# An antibody Fv against ribonuclease P protein component 2

The starting design is an antibody Fv modelled against ribonuclease P protein component 2 from Candidatus Altarchaeota, where it sits across a helical face and a neighbouring loop. All structures and outcomes here are computed predictions, not measurements, and real binding may differ.

Target: MPKPLLPTLREKNRYIAFEVISDSQFERNELVRGVWAGVLGFLGEQGAGRTSLWAMDWDGSKSTGILRVNRKSVEEVRAAMALIRSVNNKNTVFRVLGVSGTLKSLREKFLNI

Starting design: VH: QVQLQESGPGLVKPSETLSLTCTVSGFSISNHFYHWVRQAPGKGLEWLGVILGDVEPWYNTPFTSRLTISVDTSKNQFSLKLSSVTAADTAVYYCAREENYGLVHWGQGTLVTVSS VL: EIVLTQSPDFQSVTPKEKVTITCRASQSVGSSLHWYQQKPDQSPKLLIKHASTLQSGIPSRFSGSGSGTDFTLTINSLEAEDAATYYCQQGKYTTDTFGQGTKLEIK

Backbone model:
Amino acid sequence: MPKPLLPTLREKNRYIAFEVISDSQFERNELVRGVWAGVLGFLGEQGAGRTSLWAMDWDGSKSTGILRVNRKSVEEVRAAMALIRSVNNKNTVFRVLGVSGTLKSLREKFLNI
Amino acid sequence: QVQLQESGPGLVKPSETLSLTCTVSGFSISNHFYHWVRQAPGKGLEWLGVILGDVEPWYNTPFTSRLTISVDTSKNQFSLKLSSVTAADTAVYYCAREENYGLVHWGQGTLVTVSS
Amino acid sequence: EIVLTQSPDFQSVTPKEKVTITCRASQSVGSSLHWYQQKPDQSPKLLIKHASTLQSGIPSRFSGSGSGTDFTLTINSLEAEDAATYYCQQGKYTTDTFGQGTKLEIK
């Protein structure tokens, strides 16, 4: 019998900084619901479950936020966000500002903190 | 097909903690928003709170000091704990799953009576 | 806090007639208003989401309209099975407020 392949490498988190472009303003939880619906709609139940998606921050005054995803899911989540055209029945476009392996680097480079 | 079922004690004494569990079948509870809603006998629906997976819960304002919503992903369950109950907390308690901001999937509800 | 006020609280109606129920929000909810039906001893059932979008499996005699603060649920030709209590719910703000309910009975 052949030996098992090497153990799967442990997944690491990545952080996505984004901005929301809309004529509307959003409450944090309203926006989070929309992001999850978009990711679920694009990736399906199993695909969305693999992302380990977590909404970390939302700055309503700048319309910017931070998502956490696992490393392997970054491109899929970016694609899902690019396909979102509405949140809570309001016209909405998501723009990814950058991706980083740490919150500190993400904030410094993409969120001017 | 997602199905939700509430379970827990039907009788709770005043000042104690009401504890309920919602078991979700058919689908993982990750990546969906799950709500608790209650209805006192003869009264309307009252929203209690929501949680996404094992992430941050959001509570209705009157309940923020007494309510805890939590998730056990290994059992595909989420739970409600309401502390310091009184007769005013007697109600049918429903769990529900959100789809695109609407509460589409509901449990059948469980009556909890707060009485000595 | 958002308050949703439904009108009327109660209405006795004849089958085949048109029924209109209103919901007024204390501040704008945009189109983020949903309608539920609850029959006695049953869980609520979603009828209409986002003011006017009919939920899958709901008969076309149900319709919704409105935006901002004033919303309407309409049943165009009432069936006996539509005897129930109807609730509006807003989904814009953090707390998902319900209206007080409107009970419909068949004459």

Numbering is sequential along each chain. Heavy-chain Tyr101 lies centrally, against target Glu30, Arg33 and Asn88, while heavy-chain Glu98 and light-chain Asp96 form salt bridges with that arginine. On one side, CDR-H1 and CDR-H2 cover target Trp36 and Glu45. On the other, light-chain Ser32 and His50 hydrogen-bond to target Asn88.

## CDR-H1 and its fellow loops on the helical face

The first design combines heavy-chain His32Lys and Asp54Val and is a poorer predicted binder than the start, which remains the working design. The histidine rests against target Glu45 and hydrogen-bonds to it, whereas lysine finds no lasting partner despite its complementary charge. The aspartate only grazes target Trp54, and valine loses even that. The histidine seems the likelier loss, though the edits are not separated.

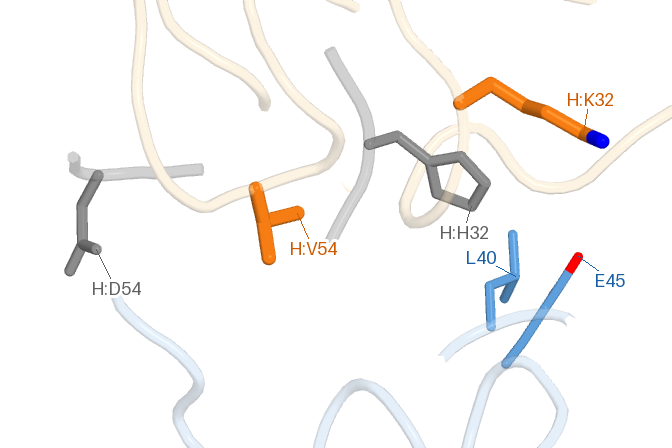
Heavy-chain His32Lys and Asp54Val, with old side chains in gray, new ones in orange, and target Leu40 and Glu45 in blue. Here and below, any dashes link polar atoms that lie close in one sampled model; the description keeps to bonds found in a majority of the models.

Heavy-chain Asn31Val with light-chain Thr94Asp is far superior by the score. Where the asparagine meets only target Ala48, valine nestles against target Trp36, Leu40, Glu45 and Ala48, a largely nonpolar patch that plausibly suits it. The aspartate turns a faint contact with target Asn29 into a closer, hydrogen-bonded one. Either edit or both may be responsible, and both enter the working design.

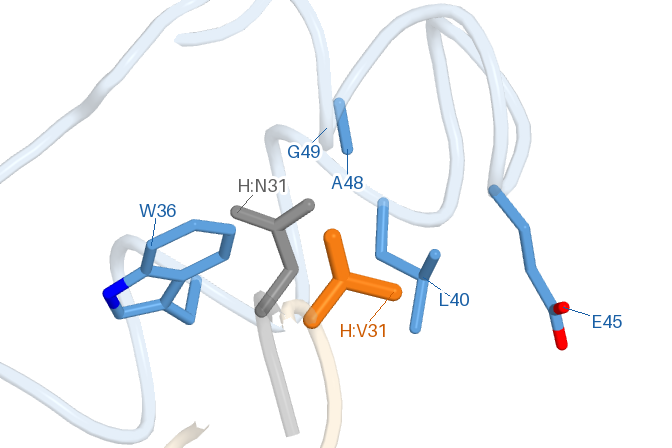
Heavy-chain Asn31Val with target Trp36, Leu40, Glu45 and Ala48.

With heavy-chain Leu103Ile and light-chain Asp96Glu, the score is essentially unchanged. Neither leucine nor isoleucine has a steady hold on the target. The longer glutamate keeps the salt bridge to target Arg33 and adds a hydrogen bond to target Asn29, but heavy-chain His32 loses its bond to target Glu45. Gains and losses may cancel, and neither edit is kept.

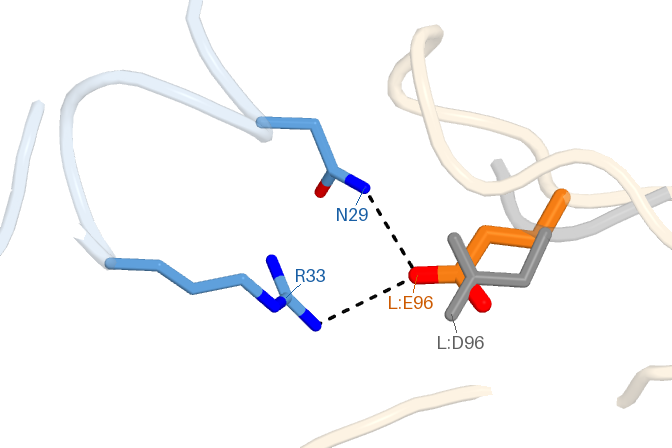
Light-chain Asp96Glu with target Asn29 and Arg33, the old binder overlaid on the new pose.

## Around target Asn88

Pairing heavy-chain Tyr101Gln with light-chain Lys92Arg gives a poorer predicted binder than the working design. The tyrosine hydrogen-bonds to the target backbone at Glu30, Gly34 and Asn88, while glutamine manages only contact with target Arg33 and a bond to Asn88. The new arginine preserves lysine's salt bridge to target Glu30 and also reaches the backbone of target Gln25. That apparently cannot offset the loss at the centre, and the pair is dropped.

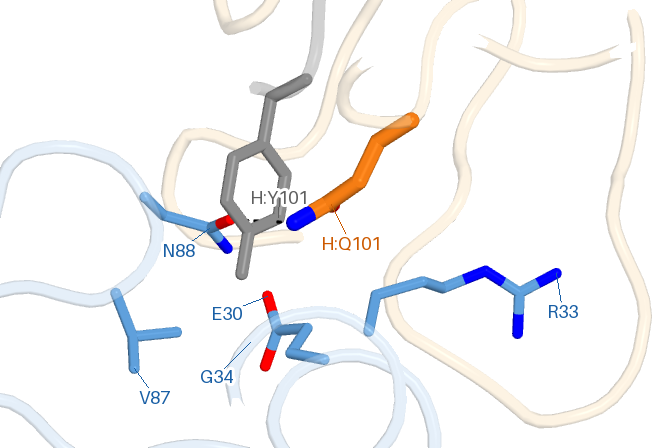
Heavy-chain Tyr101Gln with target Glu30, Arg33, Gly34 and Asn88.

Light-chain His50Leu, made alone, is inferior by the score and is not kept. Histidine lies against target Asn88 and Asn89 and hydrogen-bonds to the former. Leucine still touches target Asn88 but has no polar group to offer it, which suggests that this amide-rich loop needs more than nonpolar contact.

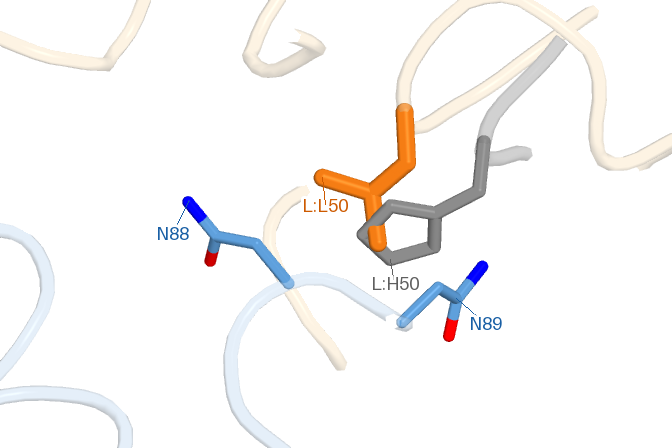
Light-chain His50Leu with target Asn88 and Asn89.

## Behind the heavy-chain contacts

Heavy-chain Tyr34Trp comes out about level with the working design by the score. Neither ring makes lasting contact with the target. Nearby, the backbone of heavy-chain Ser28 gains a hydrogen bond to target Glu45 as heavy-chain Phe27 loses contact with it. The working design stays as it is.

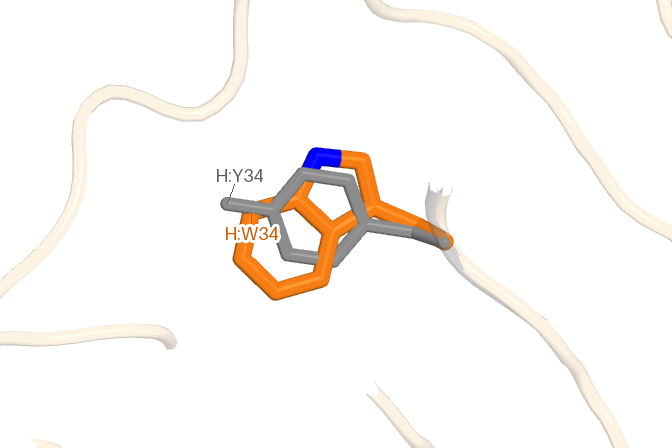
Heavy-chain Tyr34Trp, with no target residue near enough to draw.

A design carrying heavy-chain Pro57Ala and Leu103Ile is a better predicted binder, and both edits are carried forward. Neither position engages the target before or after, so direct contacts do not explain the result. Elsewhere, heavy-chain Glu56 gains a salt bridge to target Arg28 and heavy-chain Ser28 a backbone bond to target Glu45, while some packing on target Trp36 and Asn29 disappears. Removing the proline might let CDR-H2 settle differently, but that edit is not tested alone.

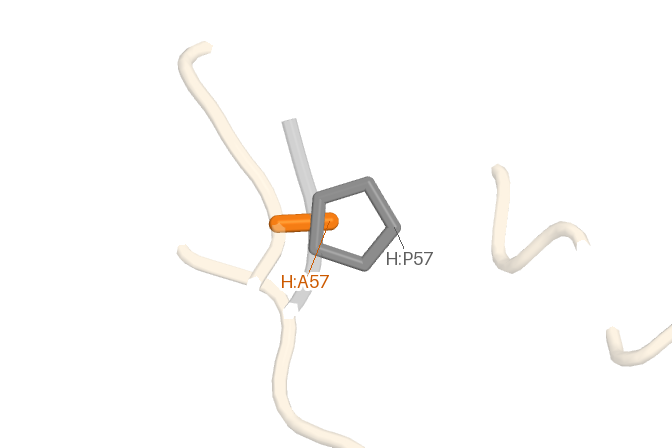
Heavy-chain Pro57Ala, with no target residue near enough to draw.

## The surface from target Arg33 to Asn88

Light-chain Ser32Leu is far inferior to the new working design by the score and is set aside. Serine hydrogen-bonds to target Asn88, whereas leucine merely leans on it. The bond from light-chain Asp94 to target Asn29 also goes. So large an effect from one edit suggests a site suited to a small polar side chain.

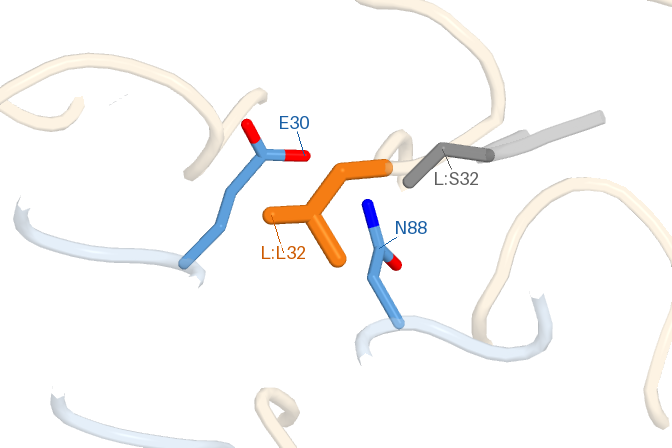
Light-chain Ser32Leu with target Glu30 and Asn88.

Heavy-chain Tyr101Val together with light-chain Tyr93Gln makes a much poorer predicted binder. In the working design, the heavy-chain tyrosine bonds to the target backbone, while the light-chain tyrosine rests on target Glu27 and bonds through its own backbone to target Asn29. The edited Fv cannot be placed reliably, so its contacts are unknown. Losing both rings may remove too much support, and neither edit is kept.

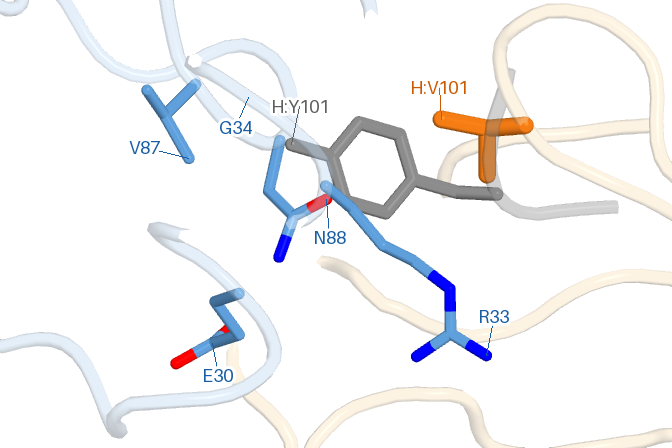
Heavy-chain Tyr101Val with target Glu30, Arg33, Gly34 and Asn88.

The next design, heavy-chain Tyr101His with light-chain Asp96Lys, is far inferior by the score and is dropped. Its position on the target is too uncertain to interpret. Histidine may be too short to reproduce the tyrosine's backbone bonds. Lysine, replacing an aspartate that now only brushes target Arg33, could also bring like charges together.

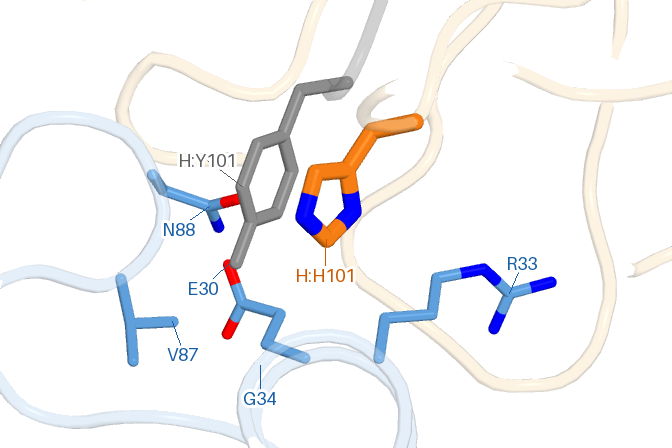
Heavy-chain Tyr101His with target Glu30, Arg33, Gly34 and Asn88.

Light-chain Lys92Tyr and Asp96Trp yield a poorer predicted binder, leaving the working design unchanged. Lysine has a salt bridge to target Glu30 and a backbone bond to target Asn29, but tyrosine only skims the surface. Tryptophan lies more fully against target Arg33 than aspartate does, while light-chain Asp94 ends up near the like charge of target Glu27. A poorer charge match may outweigh the added packing.

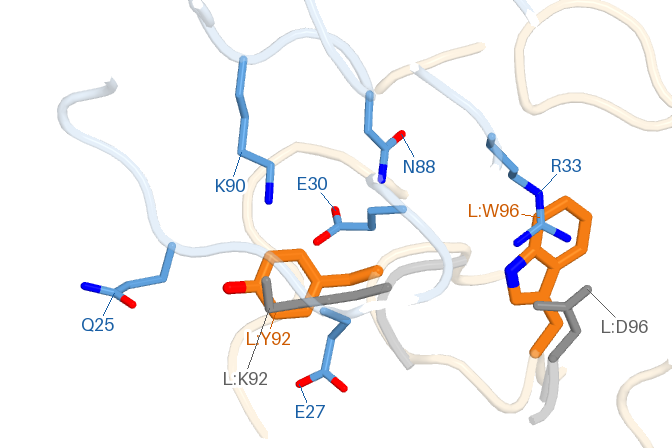
Light-chain Lys92Tyr and Asp96Trp with target residues including Glu27, Glu30 and Arg33.

## The heavy-chain loops along the target helices

Heavy-chain His32Tyr and Glu98Asn produce a design that is far inferior by the score. They replace the histidine that bonds to target Glu45 and the glutamate that pairs with target Arg33. No dependable arrangement emerges to show what the new residues do. Neutral asparagine cannot form the salt bridge, which is a plausible cost, but both edits may contribute and both are discarded.

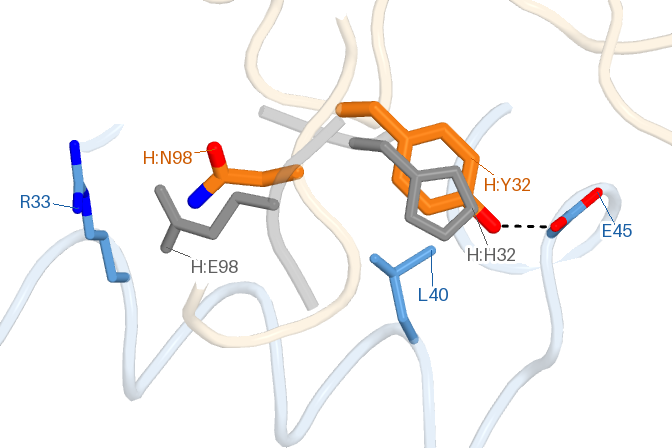
Heavy-chain His32Tyr and Glu98Asn with target Arg33, Leu40 and Glu45.

With heavy-chain Leu52Trp and Tyr101Phe, the Fv is a much poorer predicted binder, and the pair is not kept. Tryptophan retains leucine's contact with target Trp36 and adds target Val32 and Leu53. Phenylalanine still sits against target Arg33 and Asn88 but makes none of the tyrosine's backbone bonds. This points to the missing hydroxyl, although the bulky tryptophan could also be responsible, as CDR-H1 loses contacts with target Glu45 and Ala48.

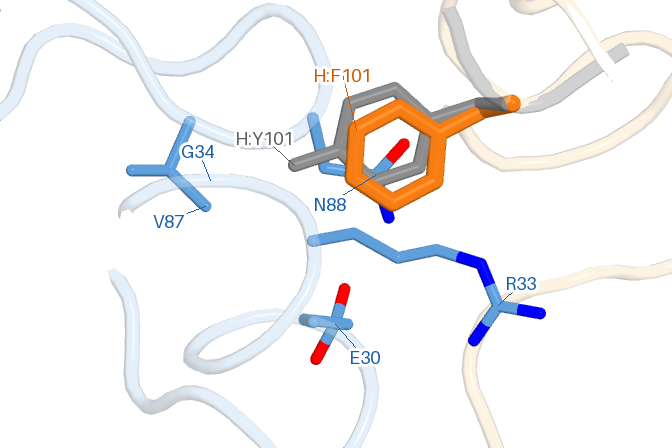
Heavy-chain Tyr101Phe with target Glu30, Arg33, Gly34 and Asn88.

Heavy-chain Tyr34Trp, now made alongside heavy-chain Ala57 and Ile103, is superior by the score and joins the working design. The position still has no steady target contact. However, heavy-chain Ser28 settles against target Glu45 and heavy-chain His32 against target Leu40, while light-chain Asp94 loses its bond to target Asn29. The larger ring may adjust CDR-H1 from behind. Since the same edit is neutral in the earlier design, its benefit seems to depend on the surrounding sequence.

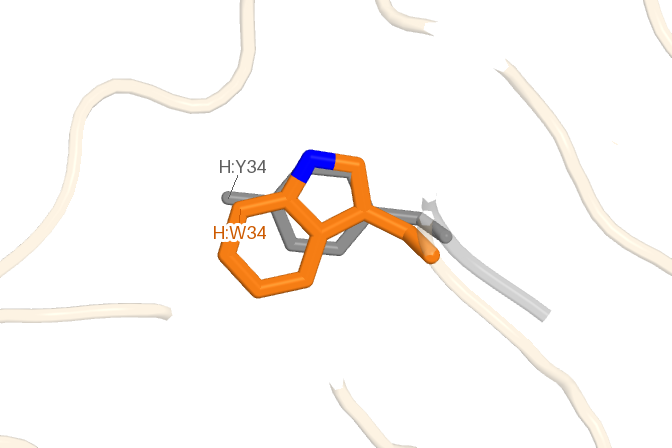
Heavy-chain Tyr34Trp, with no target residue close enough to be shown.

Combining heavy-chain Phe27Leu and Tyr101Asp gives a much poorer predicted binder than this working design, so neither edit stays. The phenylalanine has only a glancing contact with target Glu45, whereas the tyrosine bridges the target's helix and loop. The new complex is too uncertain for contacts to be read. A short acid probably cannot span that gap and may be repelled by target Glu30.

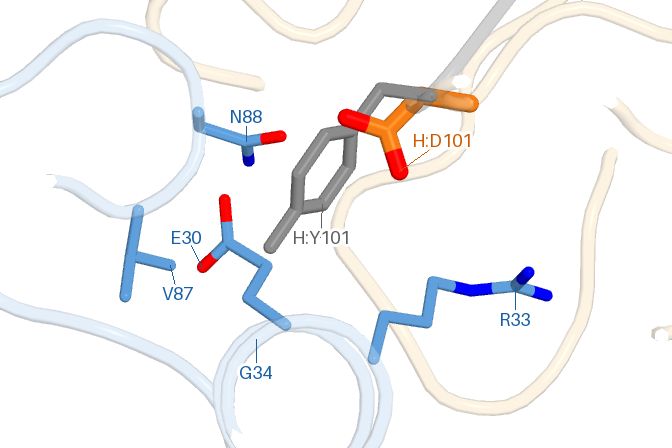
Heavy-chain Tyr101Asp with target Glu30, Arg33, Gly34 and Asn88.

Heavy-chain Val55Met with light-chain Ser32Asn is far inferior by the score and is not adopted. Valine sits against target Trp36 and Trp54, while methionine keeps the first and trades the second for target Ser52 and Leu53. Asparagine, though polar, loses serine's hydrogen bond and hardly meets target Asn88. CDR-H1 also gives up contacts with target Glu45 and Ala48. Both sites may prefer the smaller residue, but their effects cannot be separated.

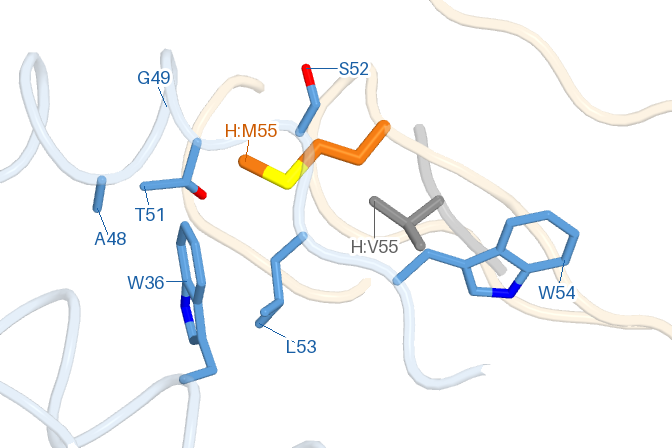
Heavy-chain Val55Met with target residues including Trp36, Ser52, Leu53 and Trp54.

## The whole interface

The best design overall carries heavy-chain Asn31Val, Tyr34Trp, Pro57Ala and Leu103Ile, plus light-chain Thr94Asp. It is a far better predicted binder than the start, with a confidently modelled interface.

Final design: VH: QVQLQESGPGLVKPSETLSLTCTVSGFSISVHFWHWVRQAPGKGLEWLGVILGDVEAWYNTPFTSRLTISVDTSKNQFSLKLSSVTAADTAVYYCAREENYGIVHWGQGTLVTVSS VL: EIVLTQSPDFQSVTPKEKVTITCRASQSVGSSLHWYQQKPDQSPKLLIKHASTLQSGIPSRFSGSGSGTDFTLTINSLEAEDAATYYCQQGKYDTDTFGQGTKLEIK

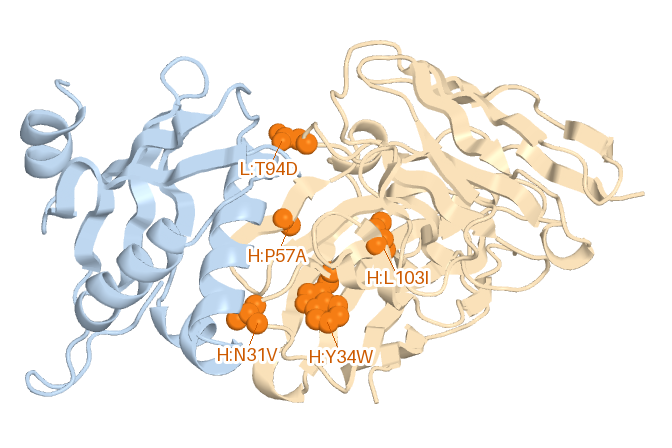
The whole final complex, with the target in pale blue, the binder in pale orange, and side chains that differ from the start as orange spheres.

At the centre, the predictions favor tyrosine at heavy-chain position 101, offering a ring for target Arg33 and Asn88 and a hydroxyl for the target backbone. Every design replacing it fares worse, though each includes a second edit. Around it they favor matched polar partners, most clearly light-chain Ser32 and His50 for target Asn88. Paired edits also support heavy-chain Glu98 for target Arg33, heavy-chain His32 for target Glu45, and a positive light-chain residue 92 for target Glu30.

Around target Trp36, the predictions favor modestly sized nonpolar side chains, as in heavy-chain Val31, Leu52 and Val55, with heavy-chain Trp34, Ala57 and Ile103 together behind the contacts. They disfavor leucine in place of the polar partners of target Asn88, and designs that gain bulk or packing while giving up hydrogen bonds and salt bridges.